# Side-chain changes in a minibinder against a thiamine-binding protein domain

The binder covers a patch of β-strands and adjoining loops on its target, a thiamine-binding protein domain-containing protein. The strands present mostly polar and charged side chains, while the loops mix acidic residues with hydrophobic ones. All structures and outcomes described here are computed predictions, not laboratory measurements.

Target sequence: MNLRAEFTTEPFEGEGEPPSHAAIARDVLRESGLDPEFGPLGTAISGERGAVLAALSRVMERALDAGADRITMQVTVEDEPQDS

Starting binder, 93 residues: SIKERAEKEIKILLKKANKLYEEFKKEEGPLDIKGIHEAYWLLLDAMHLARKYAKDKIQDVKNMAQKFVDLFRKRGGKFLEKAAAQIEKRFNQ

Predicted starting complex, target first:
Amino acid sequence: MNLRAEFTTEPFEGEGEPPSHAAIARDVLRESGLDPEFGPLGTAISGERGAVLAALSRVMERALDAGADRITMQVTVEDEPQDS
Amino acid sequence: SIKERAEKEIKILLKKANKLYEEFKKEEGPLDIKGIHEAYWLLLDAMHLARKYAKDKIQDVKNMAQKFVDLFRKRGGKFLEKAAAQIEKRFNQ
Repeated sequence: MNLRAEFTTEPFEGEGEPPSHAAIARDVLRESGLDPEFGPLGTAISGERGAVLAALSRVMERALDAGADRITMQVTVEDEPQDS
Repeated sequence: SIKERAEKEIKILLKKANKLYEEFKKEEGPLDIKGIHEAYWLLLDAMHLARKYAKDKIQDVKNMAQKFVDLFRKRGGKFLEKAAAQIEKRFNQ
């Protein structure tokens, strides 16, 4: 099972450098061996279920420690569609 | 049906996105950063529903995303150009 996760951390900084909590989240993902897609509208990763969930737990902890006061994320199963 | 419910929700999401788009078009100063993030998440939600339940609506979502890309590139600036690129990559596949 592979997952895709997309998330943002707040406060947003607008123009200029990303906020420290967003940069720390990106760095945590890189240290976890995940290749994050990092941009002004948020960060995305894809990978094996266990690796993604573990990395997200670390990201949330480290982003909150660095001053994030809101984290918004979506986690989606990539391998199989969720049909009704 | 699930498809009909998804189509209704997609319409609501894209209507909200278009309202933000129209507000951005009228803005004379810097665009509201929270509004830009909100627009992005509305498009993500709409695309998820379209791909899963209503594939004939995928193009409607892409069209709305492209409106933001065009607007942001027209206004310019480093942040908006990066935001446009991120939206384009996410939705134009």

Binder helices 2 and 4 form the interface. Helix 2 runs from target loop residues F12 and L41 across the strands at E6, T8 and Q74. Helix 4 meets the target loops at G14, E15, P40 and L41 and reaches strand residues R4 and E6. Each mutant is made from, and compared with, the working design, meaning the best design up to that point.

## Contacts around target P40 and E6

Mutant I36F+H37Y shows diminished predicted binding. Binder position 36 only grazes target L41 with either side chain. Y37 keeps the histidine's contacts with target F12 and L41 and its hydrogen bond to the P40 backbone, and adds packing against T8 and P40, while binder F79 loses target G14. The added contacts bring no net benefit, and neither change can be blamed separately.

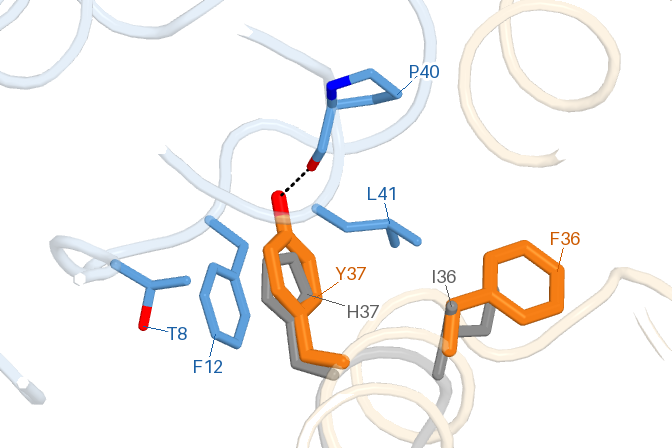
Binder changes I36F+H37Y beside target T8, F12, P40 and L41, with old side chains in gray, new ones in orange and target residues in blue. Throughout, dashed lines are the polar contacts of just the one model drawn; the text counts only contacts that most of the models share.

The F79L change is predicted to be neutral for binding. On helix 4, the phenylalanine spans target G14, E15 and P40, whereas the smaller leucine reaches only P40. Packing against G14 and E15 thus appears dispensable here. Like other neutral changes, this one is not carried forward.

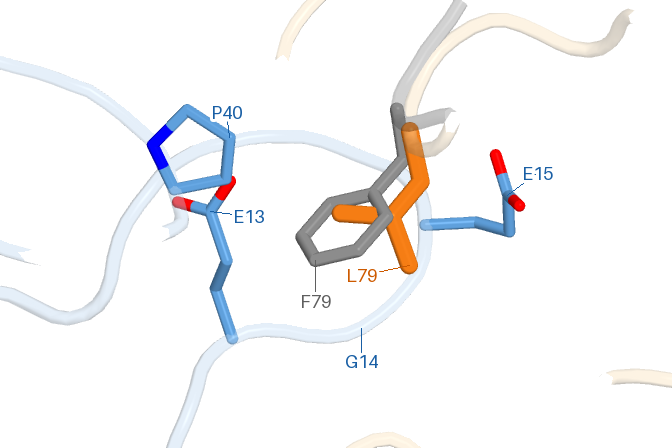
Binder change F79L with target E13, G14, E15 and P40.

With H37N+R90A, the modelled interaction is undermined. The changes remove the ring that lies against target F12 and L41 and the arginine that forms a salt bridge with target E6. The mutant cannot be placed reliably on the target, so its contacts offer no explanation.

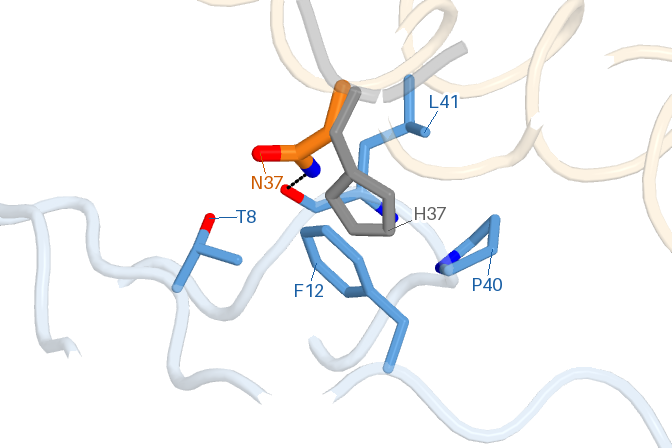
Binder change H37N with target T8, F12, P40 and L41.

For the F79M variant, computed binding is on par with that of the working design. The flexible methionine retains target G14 and P40 but gives up E15. As with leucine, a nonaromatic hydrophobic side chain seems sufficient to cover the proline.

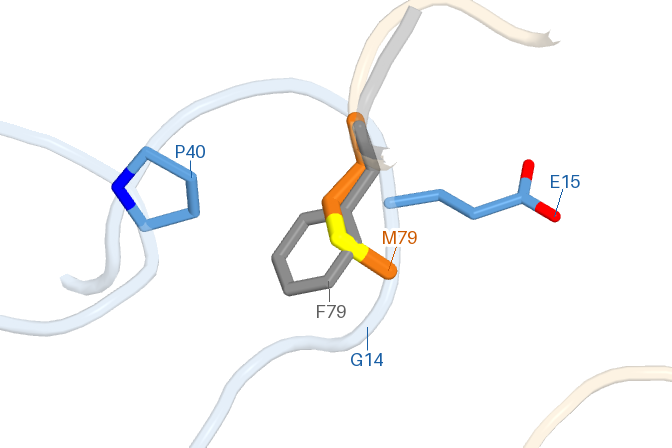
Binder change F79M with target G14, E15 and P40.

Mutant F79L+R90Y has reduced predicted binding. L79 again touches only target P40. Y90 rests against target R4 and cannot form the salt bridge to E6, which gains a hydrogen bond from binder Y40. Because F79L alone is neutral, the loss probably arises at position 90.

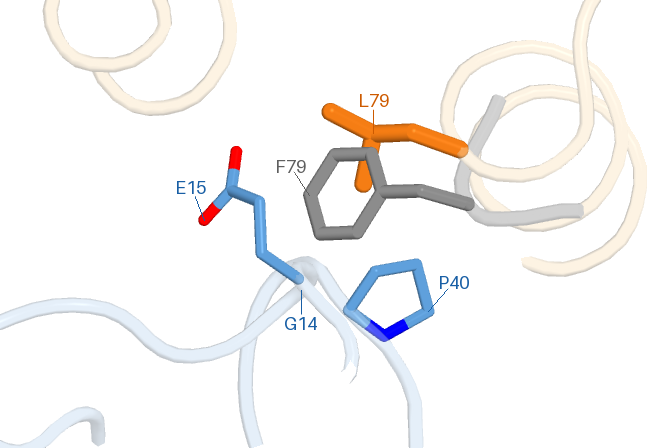
Binder change F79L with target G14, E15 and P40.

The L44F+K89S pair is expected to hurt binding. On helix 2, F44 keeps the leucine's contact with target E6 and adds Q74, while on helix 4, S89 loses the lysine's marginal contact with target E37. Binder Y40 gains a hydrogen bond to E6, and binder W41 loses target M73. A bulky ring may fit poorly over these polar strands, although its effect is not isolated.

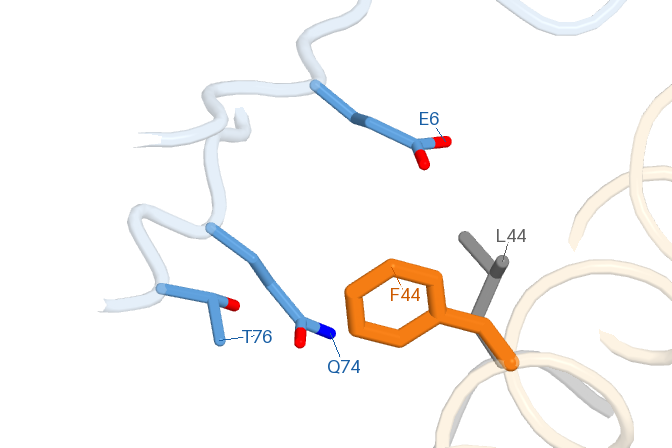
Binder change L44F with target E6, Q74 and T76.

Owing to R90F, the predicted interaction is weakened. Phenylalanine only brushes target R4 and E6, and the hydrogen bond that appears between binder Y40 and E6 does not make up the difference. This single change suggests that pairing arginine with a carboxylate is worth more than any repulsion from the nearby R4.

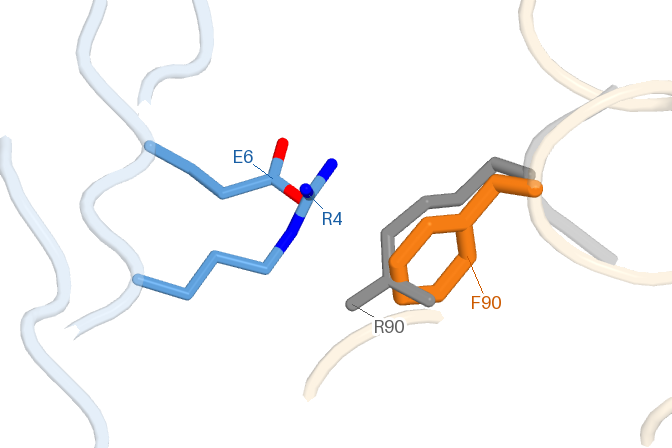
Binder change R90F with target R4 and E6.

## The surroundings of target L41, and binder helix 1

The Y40Q+R90Q variant is modelled to bind more weakly than the working design. Q40 stays against target L41 and adds a hydrogen bond to its backbone, while Q90 replaces the salt bridge to target E6 with a hydrogen bond. Binder I36 settles against L41, but binder H37 loses its bond to the target P40 backbone. Either that loss or the missing charge could outweigh the new contacts.

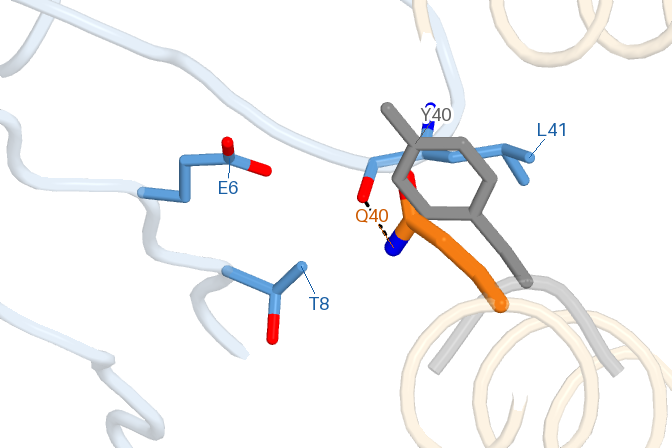
Binder change Y40Q with target E6, T8 and L41.

In mutant A83T, predicted binding is preserved. Threonine on helix 4 touches target L41 as alanine does, while target E6 gains a hydrogen bond from binder Y40 and packing from binder R90. The site apparently has room for a slightly larger side chain without rewarding it.

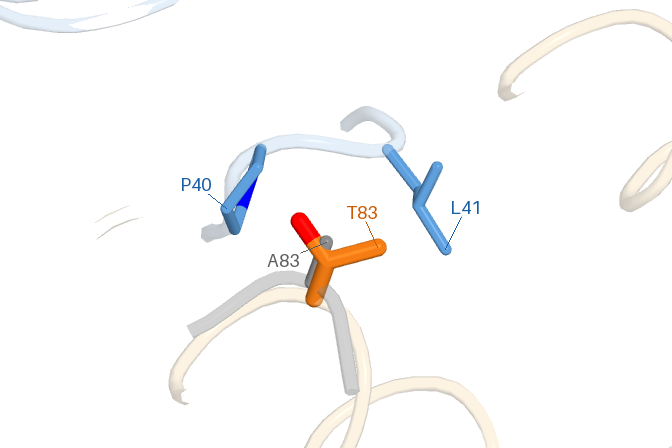
Binder change A83T with target P40 and L41.

The Y40A change is neutral for computed binding. Alanine still touches target L41, so the tyrosine ring seems unnecessary. Binder H48 gains contact with target T76, and binder R90 moves away from target R4 and E6 to form a salt bridge with target E37. The arginine may therefore be useful with either acidic partner.

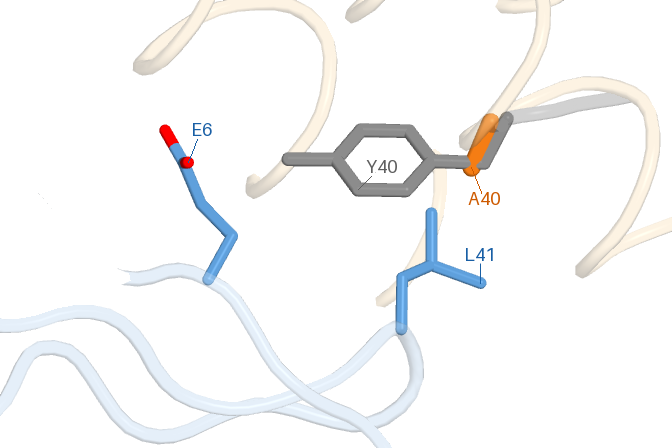
Binder change Y40A with target E6 and L41.

With Q86M+I87Y, the modelled interaction is severely undermined. In the working design, Q86 lies against target G39 and L41 and hydrogen bonds to the backbone of L41 and G42, while I87 also contacts L41. Methionine lacks the amide for those bonds, and tyrosine may crowd the target leucine. Both explanations are tentative, since no dependable bound arrangement emerges for this mutant.

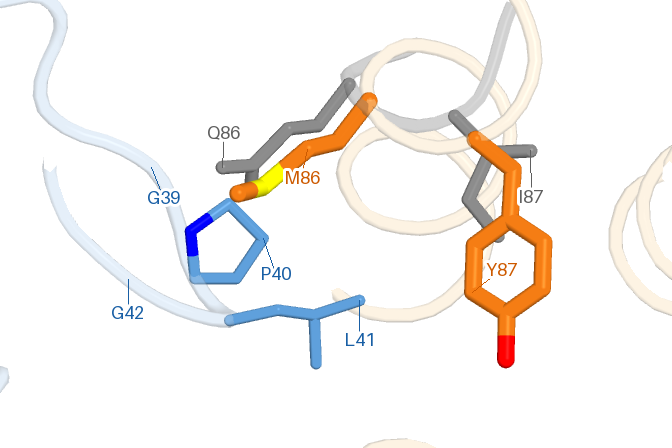
Binder changes Q86M+I87Y with target G39, P40, L41 and G42.

Predicted binding of the I2L variant is level with that of the working design. Position 2 lies on binder helix 1, and neither isoleucine nor leucine makes lasting contact with the target, which is consistent with the lack of effect.

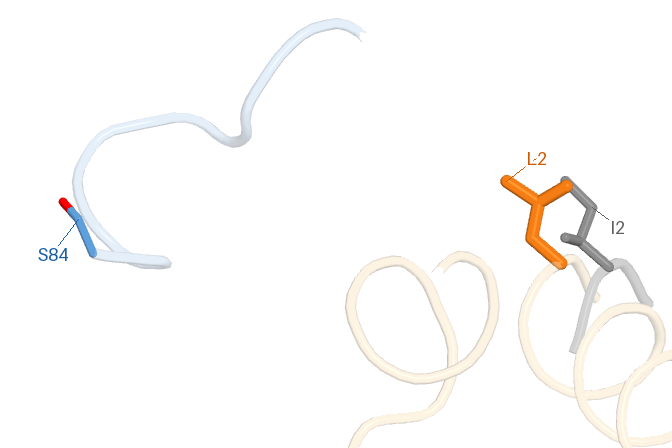
Binder change I2L with target S84.

Mutant Y40R leaves expected binding about the same. Arginine keeps the contact with target L41, adds a hydrogen bond to its backbone and forms a salt bridge with target E6, while binder I36 also closes against L41. These favorable-looking contacts do not explain the unchanged outcome. Tyrosine, alanine and arginine all serve about equally at position 40.

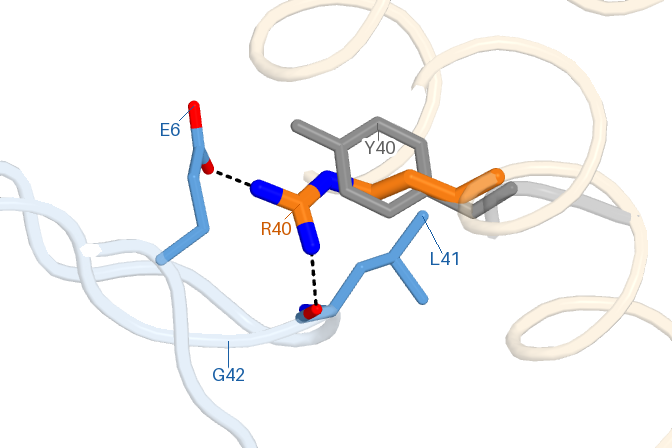
Binder change Y40R with target E6, L41 and G42.

## The target F12 loop and the neighboring strands

The K34Y change is predicted to help binding greatly. On helix 2, the lysine contacts only target F12, whereas tyrosine lies against both F12 and E10. A broad, rigid ring plausibly covers the loop phenylalanine better than a flexible, charged chain does, even with acidic residues nearby. This mutant becomes the working design.

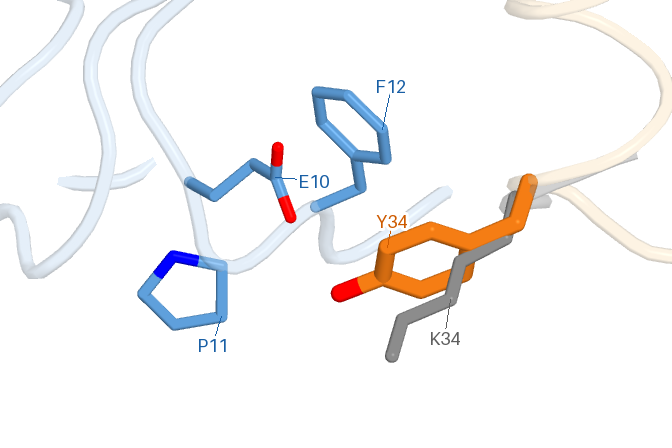
Binder change K34Y with target E10, P11 and F12.

Due to R90L, the computed interaction is sharply weakened. Leucine loses the salt bridge to target E6 and finds no stable contact in its place. Together with R90F, this suggests that a hydrophobic side chain is a poor match for this charged part of the strands, even with Y34 present in the binder.

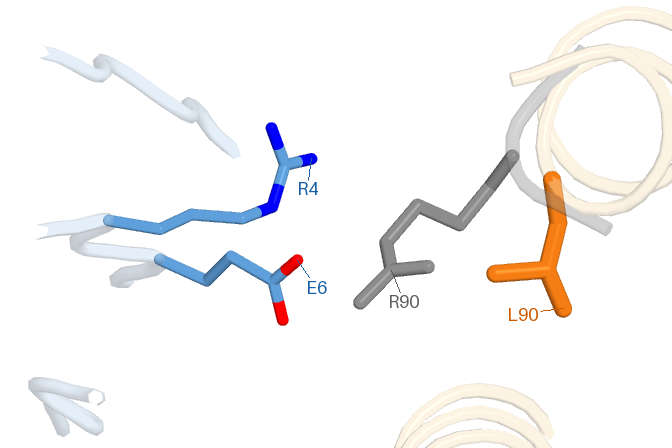
Binder change R90L with target R4 and E6.

For the Y34L+H37N variant, predicted binding is far weaker than that of the working design. Both new residues still touch target F12, but L34 loses target E10, and N37 loses target L41 and the hydrogen bond to the P40 backbone. New contacts from binder Y40, A83 and K89 to target E6, P40 and E37, respectively, do not compensate. The smaller side chains probably cover the loops less well, though their shares of the loss cannot be separated.

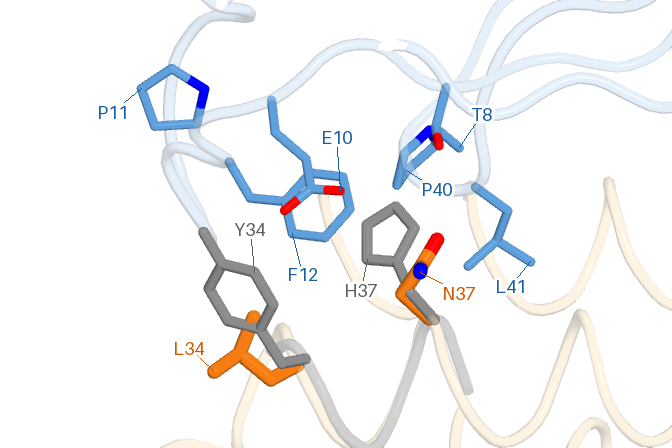
Binder changes Y34L+H37N with target T8, E10, P11, F12, P40 and L41.

Mutant R51H preserves modelled binding. Position 51 lies farther along binder helix 2, where neither arginine nor histidine engages the target consistently. Unlike binder R90, this arginine has no target partner to lose.

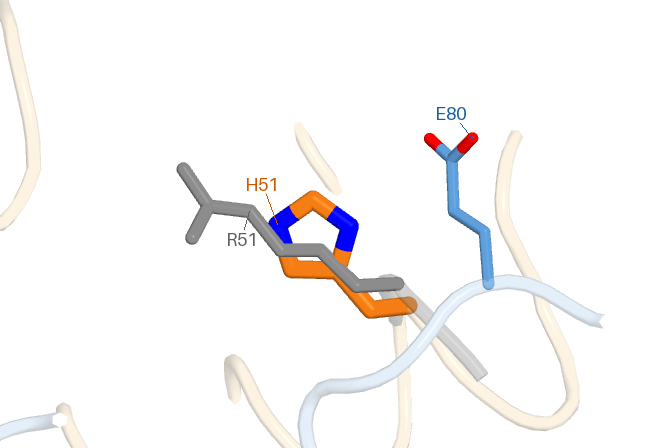
Binder change R51H with target E80.

The W41Q+F79Y pair helps predicted binding. The tryptophan spreads across target E6, F7, T8, T72, M73 and Q74, whereas glutamine simply hydrogen bonds to Q74, which loses its bond to binder D45. Y79 keeps the contacts that F79 makes in the working design, lying against target G14, E15 and P40 with a backbone hydrogen bond to E15. Glutamine may suit the largely polar strands, and tyrosine the acidic loop, but neither change is tested alone. Both are carried forward.

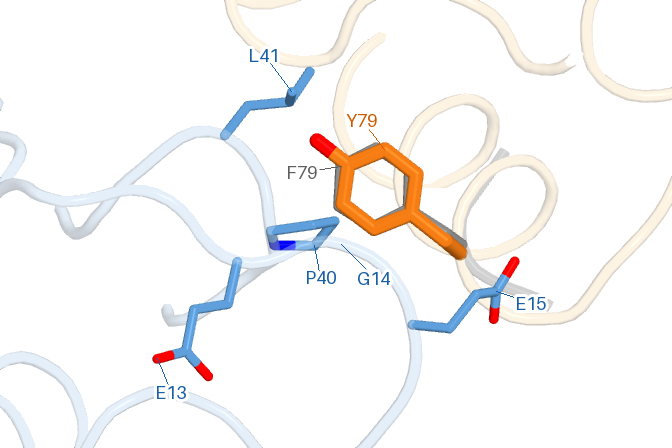
Binder change F79Y with target E13, G14, E15, P40 and L41.

## The interface as a whole

The best design overall is K34Y+W41Q+F79Y. Its predicted binding is far better than that of the starting binder, and its interface is modelled with confidence. In this complex, binder Y34 lies against target F12 and hydrogen bonds to its backbone, although the earlier contact with E10 is not retained.

Final sequence: SIKERAEKEIKILLKKANKLYEEFKKEEGPLDIYGIHEAYQLLLDAMHLARKYAKDKIQDVKNMAQKFVDLFRKRGGKYLEKAAAQIEKRFNQ

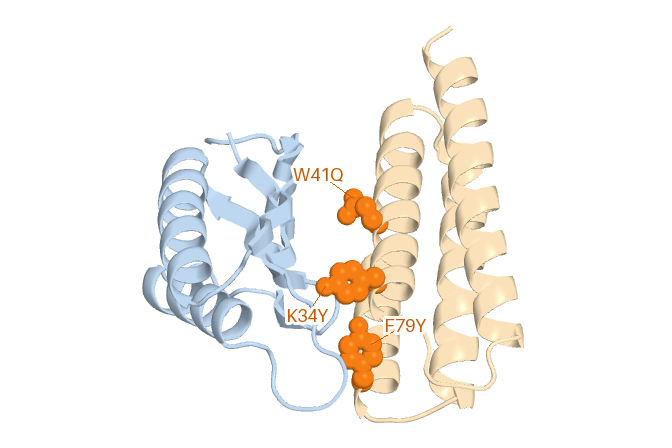
The whole final complex, with the target in pale blue, the binder in pale orange and the side chains changed by K34Y+W41Q+F79Y as orange spheres.

The predictions favor a binder that covers target F12, P40 and L41 and hydrogen bonds to the backbone around them. The clearest gain comes from tyrosine at binder position 34, next to I33 on target F12. They also favor keeping binder H37, Q86 and I87 around target L41, although the evidence for these comes only from paired changes. Over the strands, they favor arginine at position 90, within reach of a target carboxylate, and glutamine at 41 when combined with tyrosine at 79 on the loops.

Binder positions 40, 79 and 83 tolerate the single changes tried, as do positions 2 and 51 outside the interface. The predictions argue against hydrophobic replacements for R90 and, less directly, against other uncharged residues there, the replacement of H37 or Q86, and bulky rings at 36, 44 or 87. Added contacts alone are a poor guide on this surface, since several mutants gain them with no improvement in predicted binding.